# Edits to a nanobody against a DUF4398 domain-containing protein

The target was a DUF4398 domain-containing protein from Nitrospiraceae.

Target sequence: MSQSVKRAQRNSHTGIYTVLCVWSFLMAGCQEPPIHQLQEARQAVEKAKREGAYTYAPDLYSLAESELTVGEEEFYNQSRKIFWARDYSMATRLMMLAQTDAHQALALAQDEKQKSSM

Starting nanobody, numbered sequentially along the chain: QVQLQESGGGLVQAGGSLRLSCAASGRTDDLVAIGWFRQAPGKEREFVTAIHVLTGYANYADSVKGRFTISRDNAKNTAYLQMNSLKPEDTAVYYCAGSTRSIHRPPSSYAYWGQGTQVTVSS

Predicted structure:
């Protein structure tokens, strides 16, 4: 596997870096199941819900929930395939988007709750 | 990196319909959202709608809910805006916008922009 690269030198020569299209190719062919990312995305969405994001940040919460739902469906679809046909890159991307958007929904909901209690 | 091209603008009478297209080309696999903004003369560019290209989730400005519908065709890397029940206040230049992040309403959240297409709704 090519080594990681500094931003300006993301092309590999012994230093991690002919990898951009090769990374996509390798990620598609040999990825581990994204169990950790799934757990983190689920926890982020659930925490946002518990803190009131459904009420105080409904658009961001609904967006994050949609990303998690589709990410979970994609994860399931890939896990049903024979192991050499699996590709978790889409599920992982959706889980990461869900986590990011849930964190933003949480932050907005906490801010809006503070305003409404004034 | 990503080029966006709008089409479908024109002149239409109030109550009429138009369908705008936004074709994306280049490195489109990083796109997460495609949206539409509009700008009337003397006004700031305002959010109209956007669609999440991975999930199909769509968000609409209140002023267009029930009249406008955004859709996507991922095989063609194209988003469509069906505009029904058009009003003179819908007159504006419509811009397609693309983001590598999720849907947000501020224009500053979108990295890629088309050149715009004029929509004129006569009374």

All structures and outcomes described here were computed with a structural model and remain unverified by measurement.

(1) The first design had asparagine in place of Asp29, glycine in place of Asp30 and glutamate in place of Tyr57. Both CDR1 aspartates had made backbone hydrogen bonds with target Arg93, while Tyr57 in CDR2 lay against target Ser62 and Leu63. The combination was predicted to be highly damaging and gave no reliable binding pose. Trading an aromatic ring for a charge beside a leucine may have contributed.

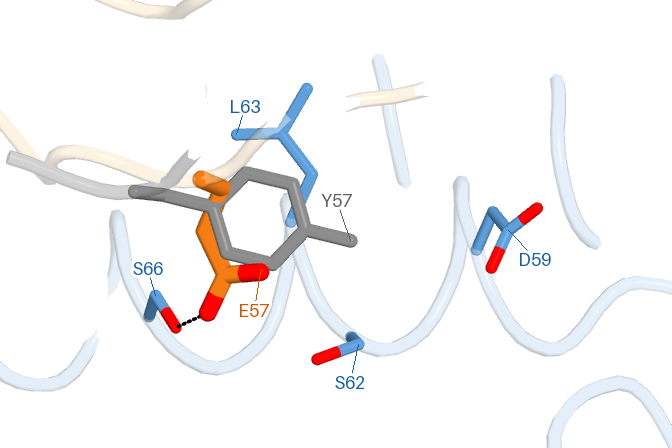
Glutamate in place of Tyr57 near target Asp59, Ser62, Leu63 and Ser66, with the old side chain gray, the new one orange and the target's residues blue. Throughout, dashed lines are the polar contacts of just the one model drawn; only those that persist from model to model count as bonds in the text.

(2) In CDR3, histidine stood in place of Ser102, which had hydrogen-bonded to target Glu67 and Asp101, and tyrosine in place of Ile103, which had grazed target Leu63. This design badly underperformed the starting nanobody in silico. The model could not place it with confidence, perhaps because a ring cannot reproduce serine's compact link between two carboxylates.

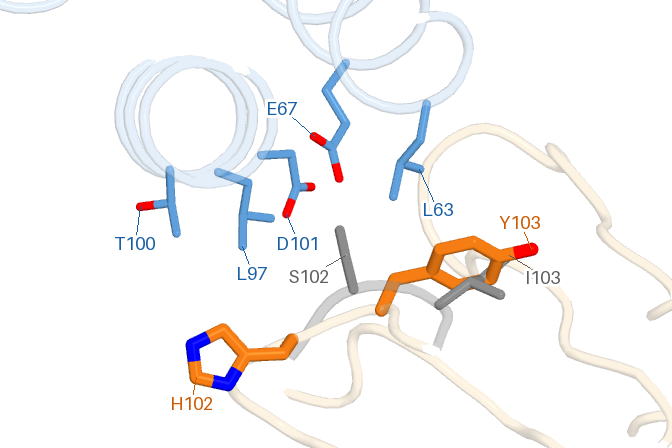
Histidine at 102 and tyrosine at 103, near target Leu63, Glu67 and Asp101.

(3) Glycine in place of Leu54 was paired with leucine in place of Ser102. Leu54 in CDR2 had rested on target Met90 and Leu94, and Ser102 had linked the two target acids. The edits were expected to hurt severely, and no dependable pose emerged. One removed a hydrophobic side chain and the other a hydrogen-bond donor, so either could have been responsible.

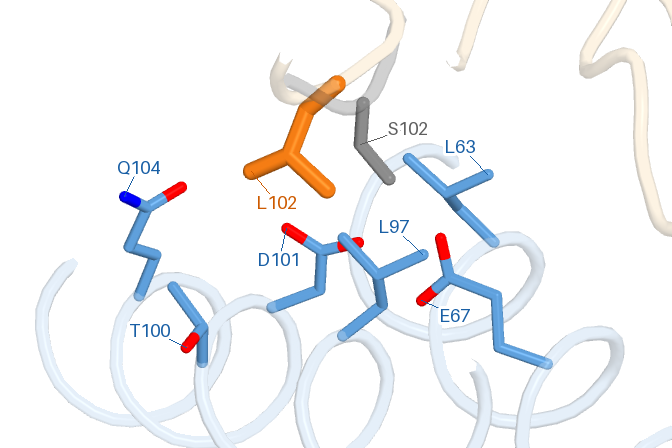
Leucine at 102, overlaid on the earlier pose near target Glu67 and Asp101.

(4) Asparagine was put in place of His52, which had packed against and hydrogen-bonded to target Glu67, and isoleucine in place of Arg101, which had no lasting target contact. The design underperformed the starting nanobody in silico. Asn52 kept the hydrogen bond but packed against target Leu63 instead, and Ile101 made no steady contact. The histidine ring may have fitted Glu67 better, although its effect was not isolated.

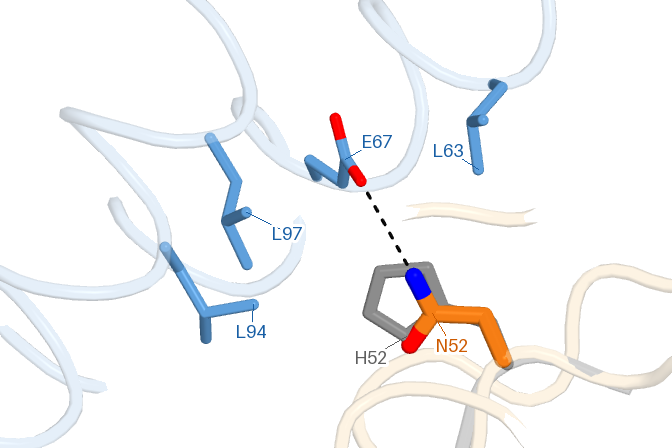
Asparagine at 52, near target Leu63 and Glu67.

(5) Tyrosine in place of Asp29 and glutamate in place of Asp30 altered the CDR1 residues bonded to target Arg93. These edits were predicted to be tolerated, with essentially no change, and the starting nanobody remained the best design so far. Both backbone hydrogen bonds persisted, which probably explains why different side chains could serve.

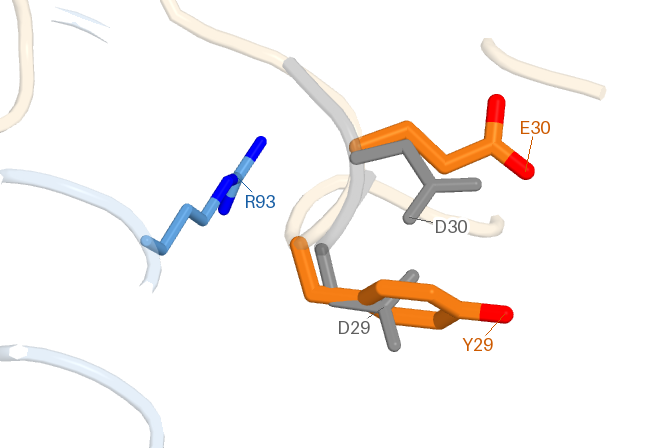
Tyrosine at 29 and glutamate at 30, near target Arg93.

(6) This design carried leucine in place of Val53 in CDR2 and serine in place of Pro106 in CDR3. Neither original residue had touched the target consistently. The pair was expected to help and was carried forward. The new residues also lacked steady contacts, leaving the gain unexplained, though an effect on loop shape was possible.

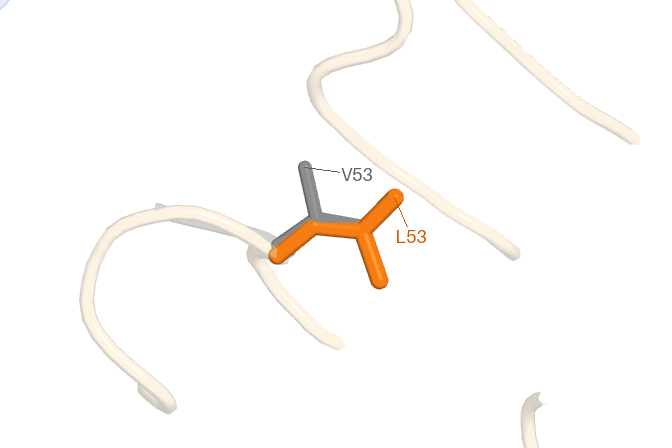
Leucine at 53, with no target residue close enough to be drawn.

(7) Asparagine in place of Asp30, whose backbone had bonded to target Arg93, accompanied glycine in place of Ser102, the partner of target Glu67 and Asp101. The design fell far below the best design so far in silico and had no trustworthy pose. Glycine adds no bulk, so any harm at 102 more likely came from the missing hydroxyl or a looser loop than from crowding.

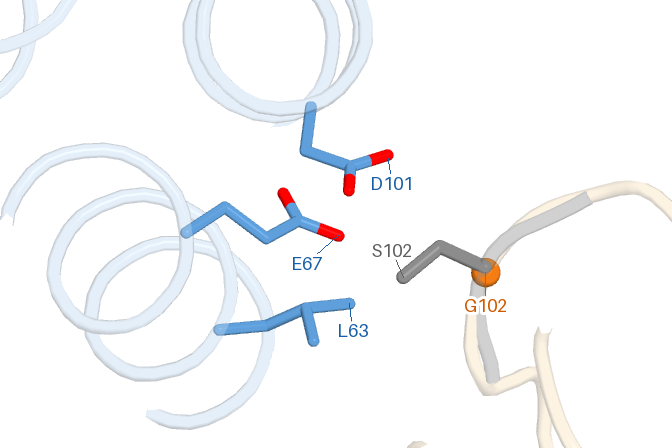
Glycine at 102, overlaid on the earlier pose near target Leu63, Glu67 and Asp101.

(8) Tyrosine was placed at Asp29, by now only marginally in contact with target Arg93, and histidine at Ser102, still bonded to target Glu67 and Asp101. The result was predicted to be very damaging, with no convincing pose. Because Tyr29 had been tolerated in design 5, the loss of serine was the likelier cause.

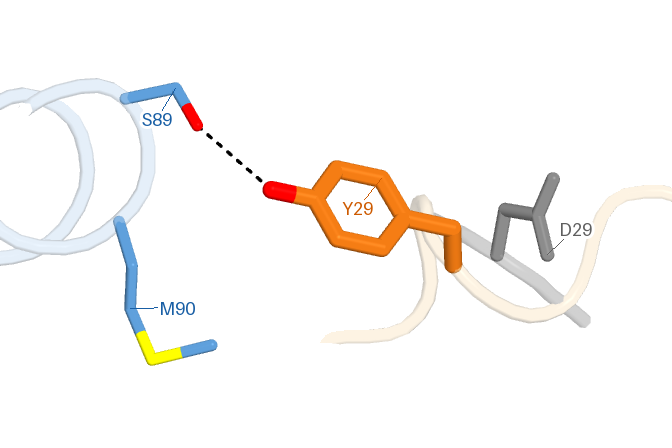
Tyrosine at 29, near target Ser89 and Met90.

(9) Phenylalanine in place of Val32 and leucine in place of Thr55 enlarged two contact residues. Val32 in CDR1 had packed against target Leu97, and Thr55 in CDR2 against target Glu67 and Val70. Together the edits were expected to hurt greatly. The binder's position became uncertain, possibly because one or both side chains had the wrong shape for a snug site.

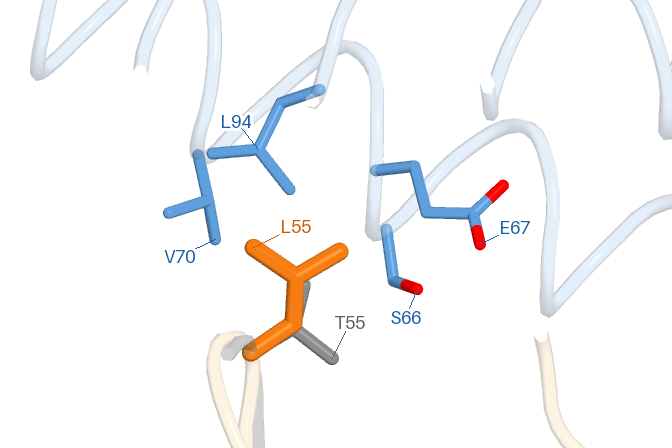
Leucine at 55, overlaid on the earlier pose near target Ser66, Glu67, Val70 and Leu94.

(10) Glutamate stood in place of Asp30, a backbone partner of target Arg93, and arginine in place of His104, a CDR3 residue without a steady target contact. The design outperformed the best design so far by a wide margin in silico, and both edits were kept. Glu30 preserved the backbone bond, while Arg104 formed a salt bridge with target Asp101 and a hydrogen bond with target Gln104. Arginine's reach and positive charge probably supplied the gain, since Glu30 had been part of a neutral pair in design 5.

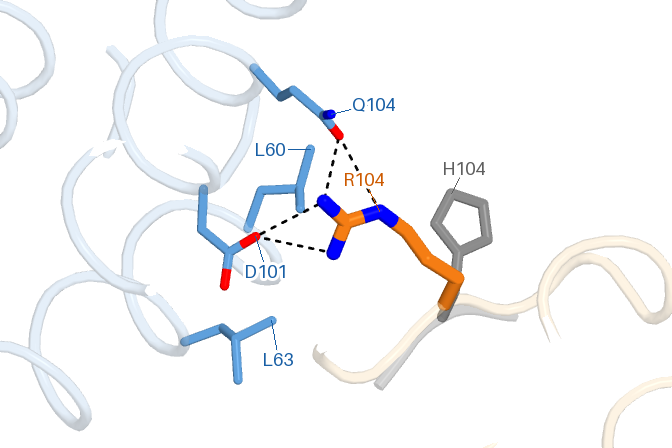
Arginine at 104, near target Leu60, Leu63, Asp101 and Gln104.

(11) The edits were glutamate in place of Asp29, isoleucine in place of Thr55 and threonine in place of Ala58. Asp29 had bonded to target Arg93 through the backbone, Thr55 had lain against target Ser66, Glu67 and Val70, and Ala58 had no regular contact. The set was predicted to be advantageous and was carried forward. Glu29 kept the backbone bond, Thr58 stayed clear of the target, and Ile55 added target Leu94 to threonine's contacts. Elsewhere, binder Tyr57 gained a hydrogen bond to target Ser62, while binder Ile103 lost its packing against target Leu63. Isoleucine, branched like threonine but more hydrophobic, may have filled the site better, though no edit could be credited alone.

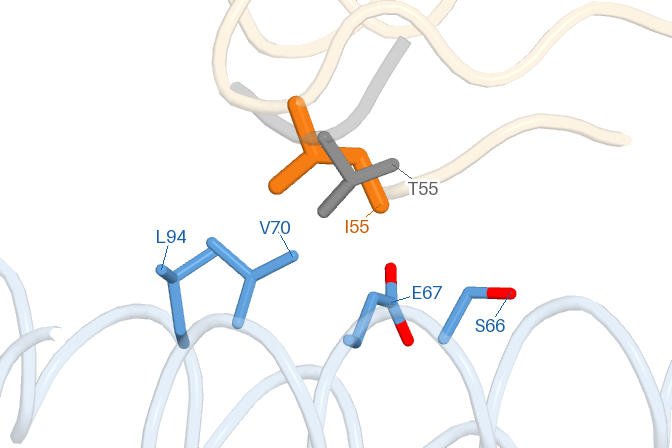
Isoleucine at 55, near target Ser66, Glu67, Val70 and Leu94.

(12) Leucine in place of Glu30 was combined with lysine in place of Leu54. Glu30 had made a backbone bond with target Arg93, and Leu54 had covered target Met90, Arg93 and Leu94. The pair was expected to hurt substantially. Leu30 retained its bond, but Lys54 packed only against Met90 and brought a positive charge close to Arg93. Repulsion and lost hydrophobic contact were the likely causes.

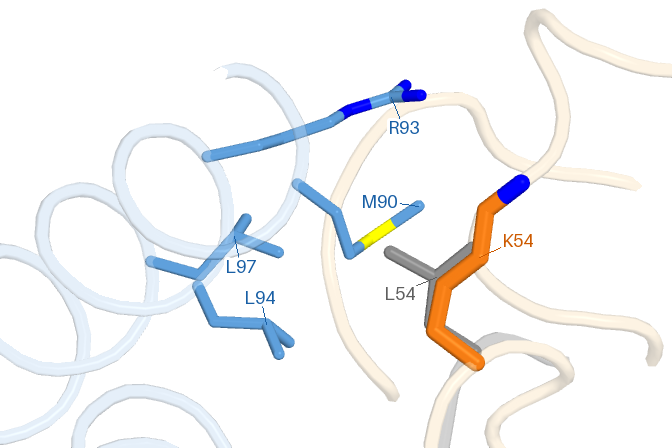
Lysine at 54, near target Met90, Arg93, Leu94 and Leu97.

(13) CDR2 received arginine in place of His52, aspartate in place of Leu54 and glutamate in place of Tyr57. The original residues had engaged, respectively, target Glu67, the Met90–Arg93–Leu94 patch, and Ser62, Leu63 and Ser66. In silico, the design underperformed drastically and found no settled pose. Although the new charges at 52 and 54 complemented nearby target residues, burying charged groups against largely nonpolar surfaces was probably costly.

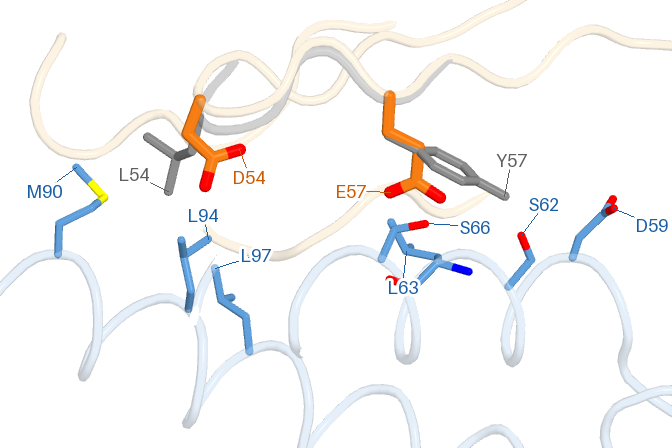
Glutamate at 57 and aspartate at 54, overlaid on the earlier pose near target Ser62, Leu63, Met90 and Leu94.

(14) Serine in place of Leu54 and aspartate in place of Tyr57 changed the residues covering the target's Met90 and Leu63 patches. This pair was predicted to be severely damaging and yielded no credible pose. Short polar side chains presumably could not replace the broad packing surfaces of leucine and tyrosine.

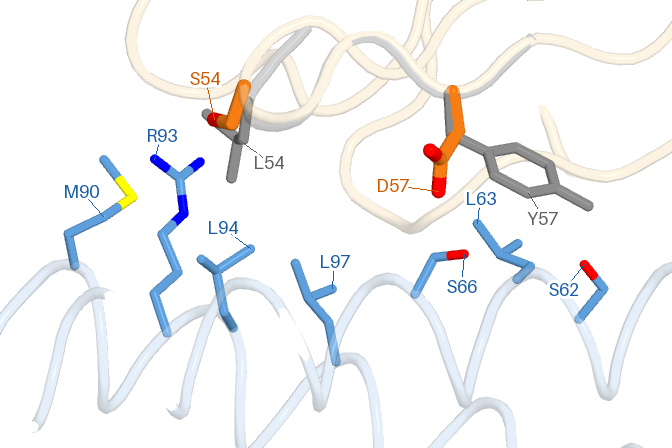
Aspartate at 57 and serine at 54, overlaid on the earlier pose near target Ser62, Leu63, Met90 and Leu94.

(15) Phenylalanine stood in place of both Glu29 and Tyr57, and tryptophan in place of Ile103. Glu29 had made a backbone bond with target Arg93, Tyr57 had hydrogen-bonded to target Ser62 while packing against it, Leu63 and Ser66, and Ile103 had brushed Leu63. The edits were expected to hurt considerably. Phe29 kept the backbone bond and Trp103 packed against Leu63, while Phe57 kept its packing but lacked the hydroxyl for Ser62. Binder Arg105 also lost its salt bridge with target Asp59. These polar losses apparently outweighed the added packing.

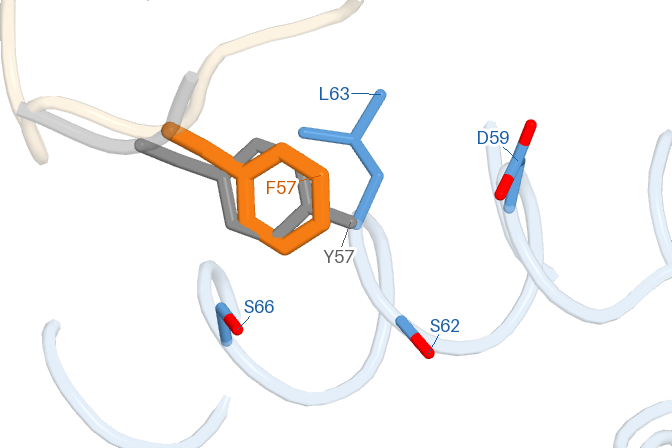
Phenylalanine at 57, near target Asp59, Ser62, Leu63 and Ser66.

(16) Threonine was put in place of Glu29, a backbone partner of target Arg93, and leucine in place of Ser102, which had bridged target Glu67 and Asp101. The design greatly underperformed the best design so far in silico, and its pose was unresolved. Position 29 had accepted other side chains, so suspicion fell on leucine, which cannot donate a side-chain hydrogen bond to either acid.

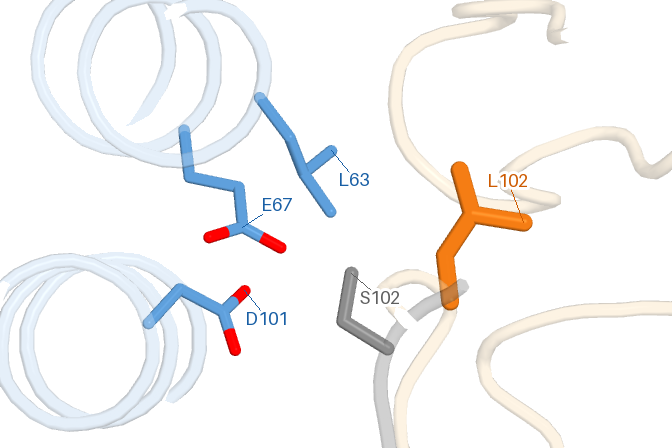
Leucine at 102, near target Leu63, Glu67 and Asp101.

(17) This design had tryptophan in place of Leu54, arginine in place of Ile55 and methionine in place of Arg104. Leu54 and Ile55 had covered the surface around target Met90, Leu94 and Val70, and Arg104 had bonded to target Asp101 and Gln104. The model predicted heavy damage and could not position the binder reliably. Crowding in CDR2 and removal of the salt-bridging charge were both plausible causes.

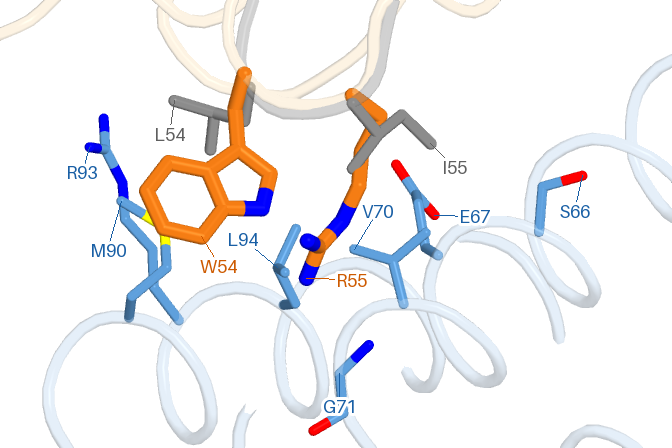
Arginine at 55 and tryptophan at 54, overlaid on the earlier pose near target Glu67, Val70, Met90 and Leu94.

(18) Threonine in place of Leu54, which had packed against target Met90, Arg93 and Leu94, accompanied methionine in place of Ile103, which had only skimmed target Leu63. The edits were expected to hurt badly. Met103 packed against Leu63, but Thr54 no longer reached Arg93. Binder Tyr57 also lost its packing against target Ser66, and the hydrogen bonds from binder Asn59 to target Asp59 and binder Ser102 to target Glu67 disappeared. Such scattered losses suggested a shift in how the binder sat.

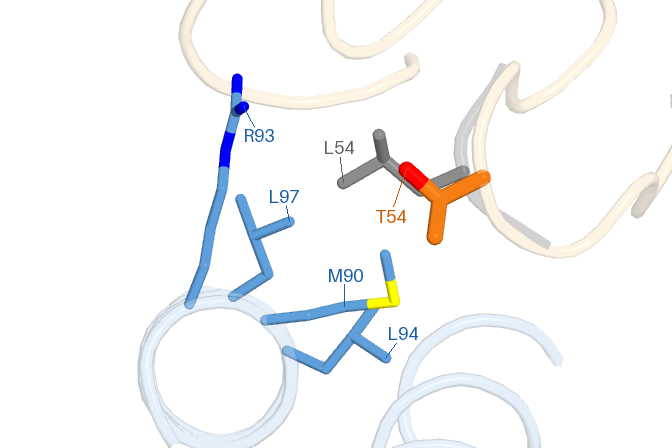
Threonine at 54, near target Met90, Arg93, Leu94 and Leu97.

The best design overall was design 11, which accumulated Glu29, Glu30, Leu53, Ile55, Thr58, Arg104 and Ser106. It far outperformed the starting nanobody in silico and had a confidently predicted interface.

Final sequence: QVQLQESGGGLVQAGGSLRLSCAASGRTEELVAIGWFRQAPGKEREFVTAIHLLIGYTNYADSVKGRFTISRDNAKNTAYLQMNSLKPEDTAVYYCAGSTRSIRRSPSSYAYWGQGTQVTVSS

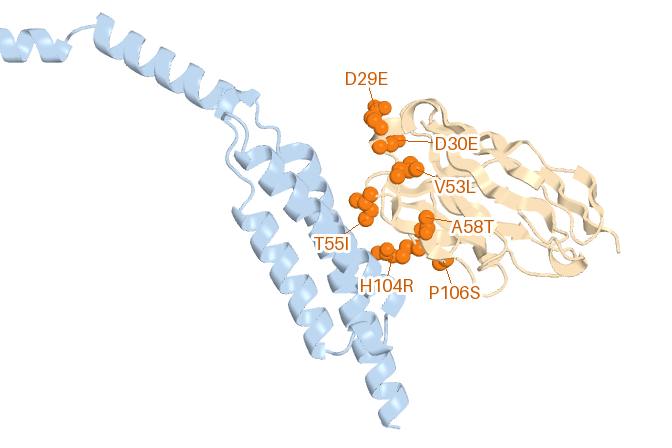
The final complex, with the target pale blue, the binder pale orange and side chains that differ from the start as orange spheres.

Against this helical target, the predictions favored hydrogen-bond donors and positive charges facing the acidic residues. Binder Ser102 linked target Glu67 and Asp101, and every design that replaced it lost a reliable pose. Binder His52 engaged target Glu67, Arg104 reached target Asp101 and Gln104, and Asn59 and Arg105 held target Asp59. The nonpolar surface formed by target Val70, Met90, Leu94 and Leu97 suited moderately sized aliphatic side chains, namely binder Val32, Leu54 and Ile55. Position 57 appeared to need tyrosine's ring for target Leu63 and its hydroxyl for target Ser62. Binder positions 29 and 30 met target Arg93 through the backbone and seemed more permissive.

Although edits were always tested in combination, the predictions argued against replacing binder Ser102 or Leu54, putting charges at 54, 55 or 57, and adding bulk at 32 or 103.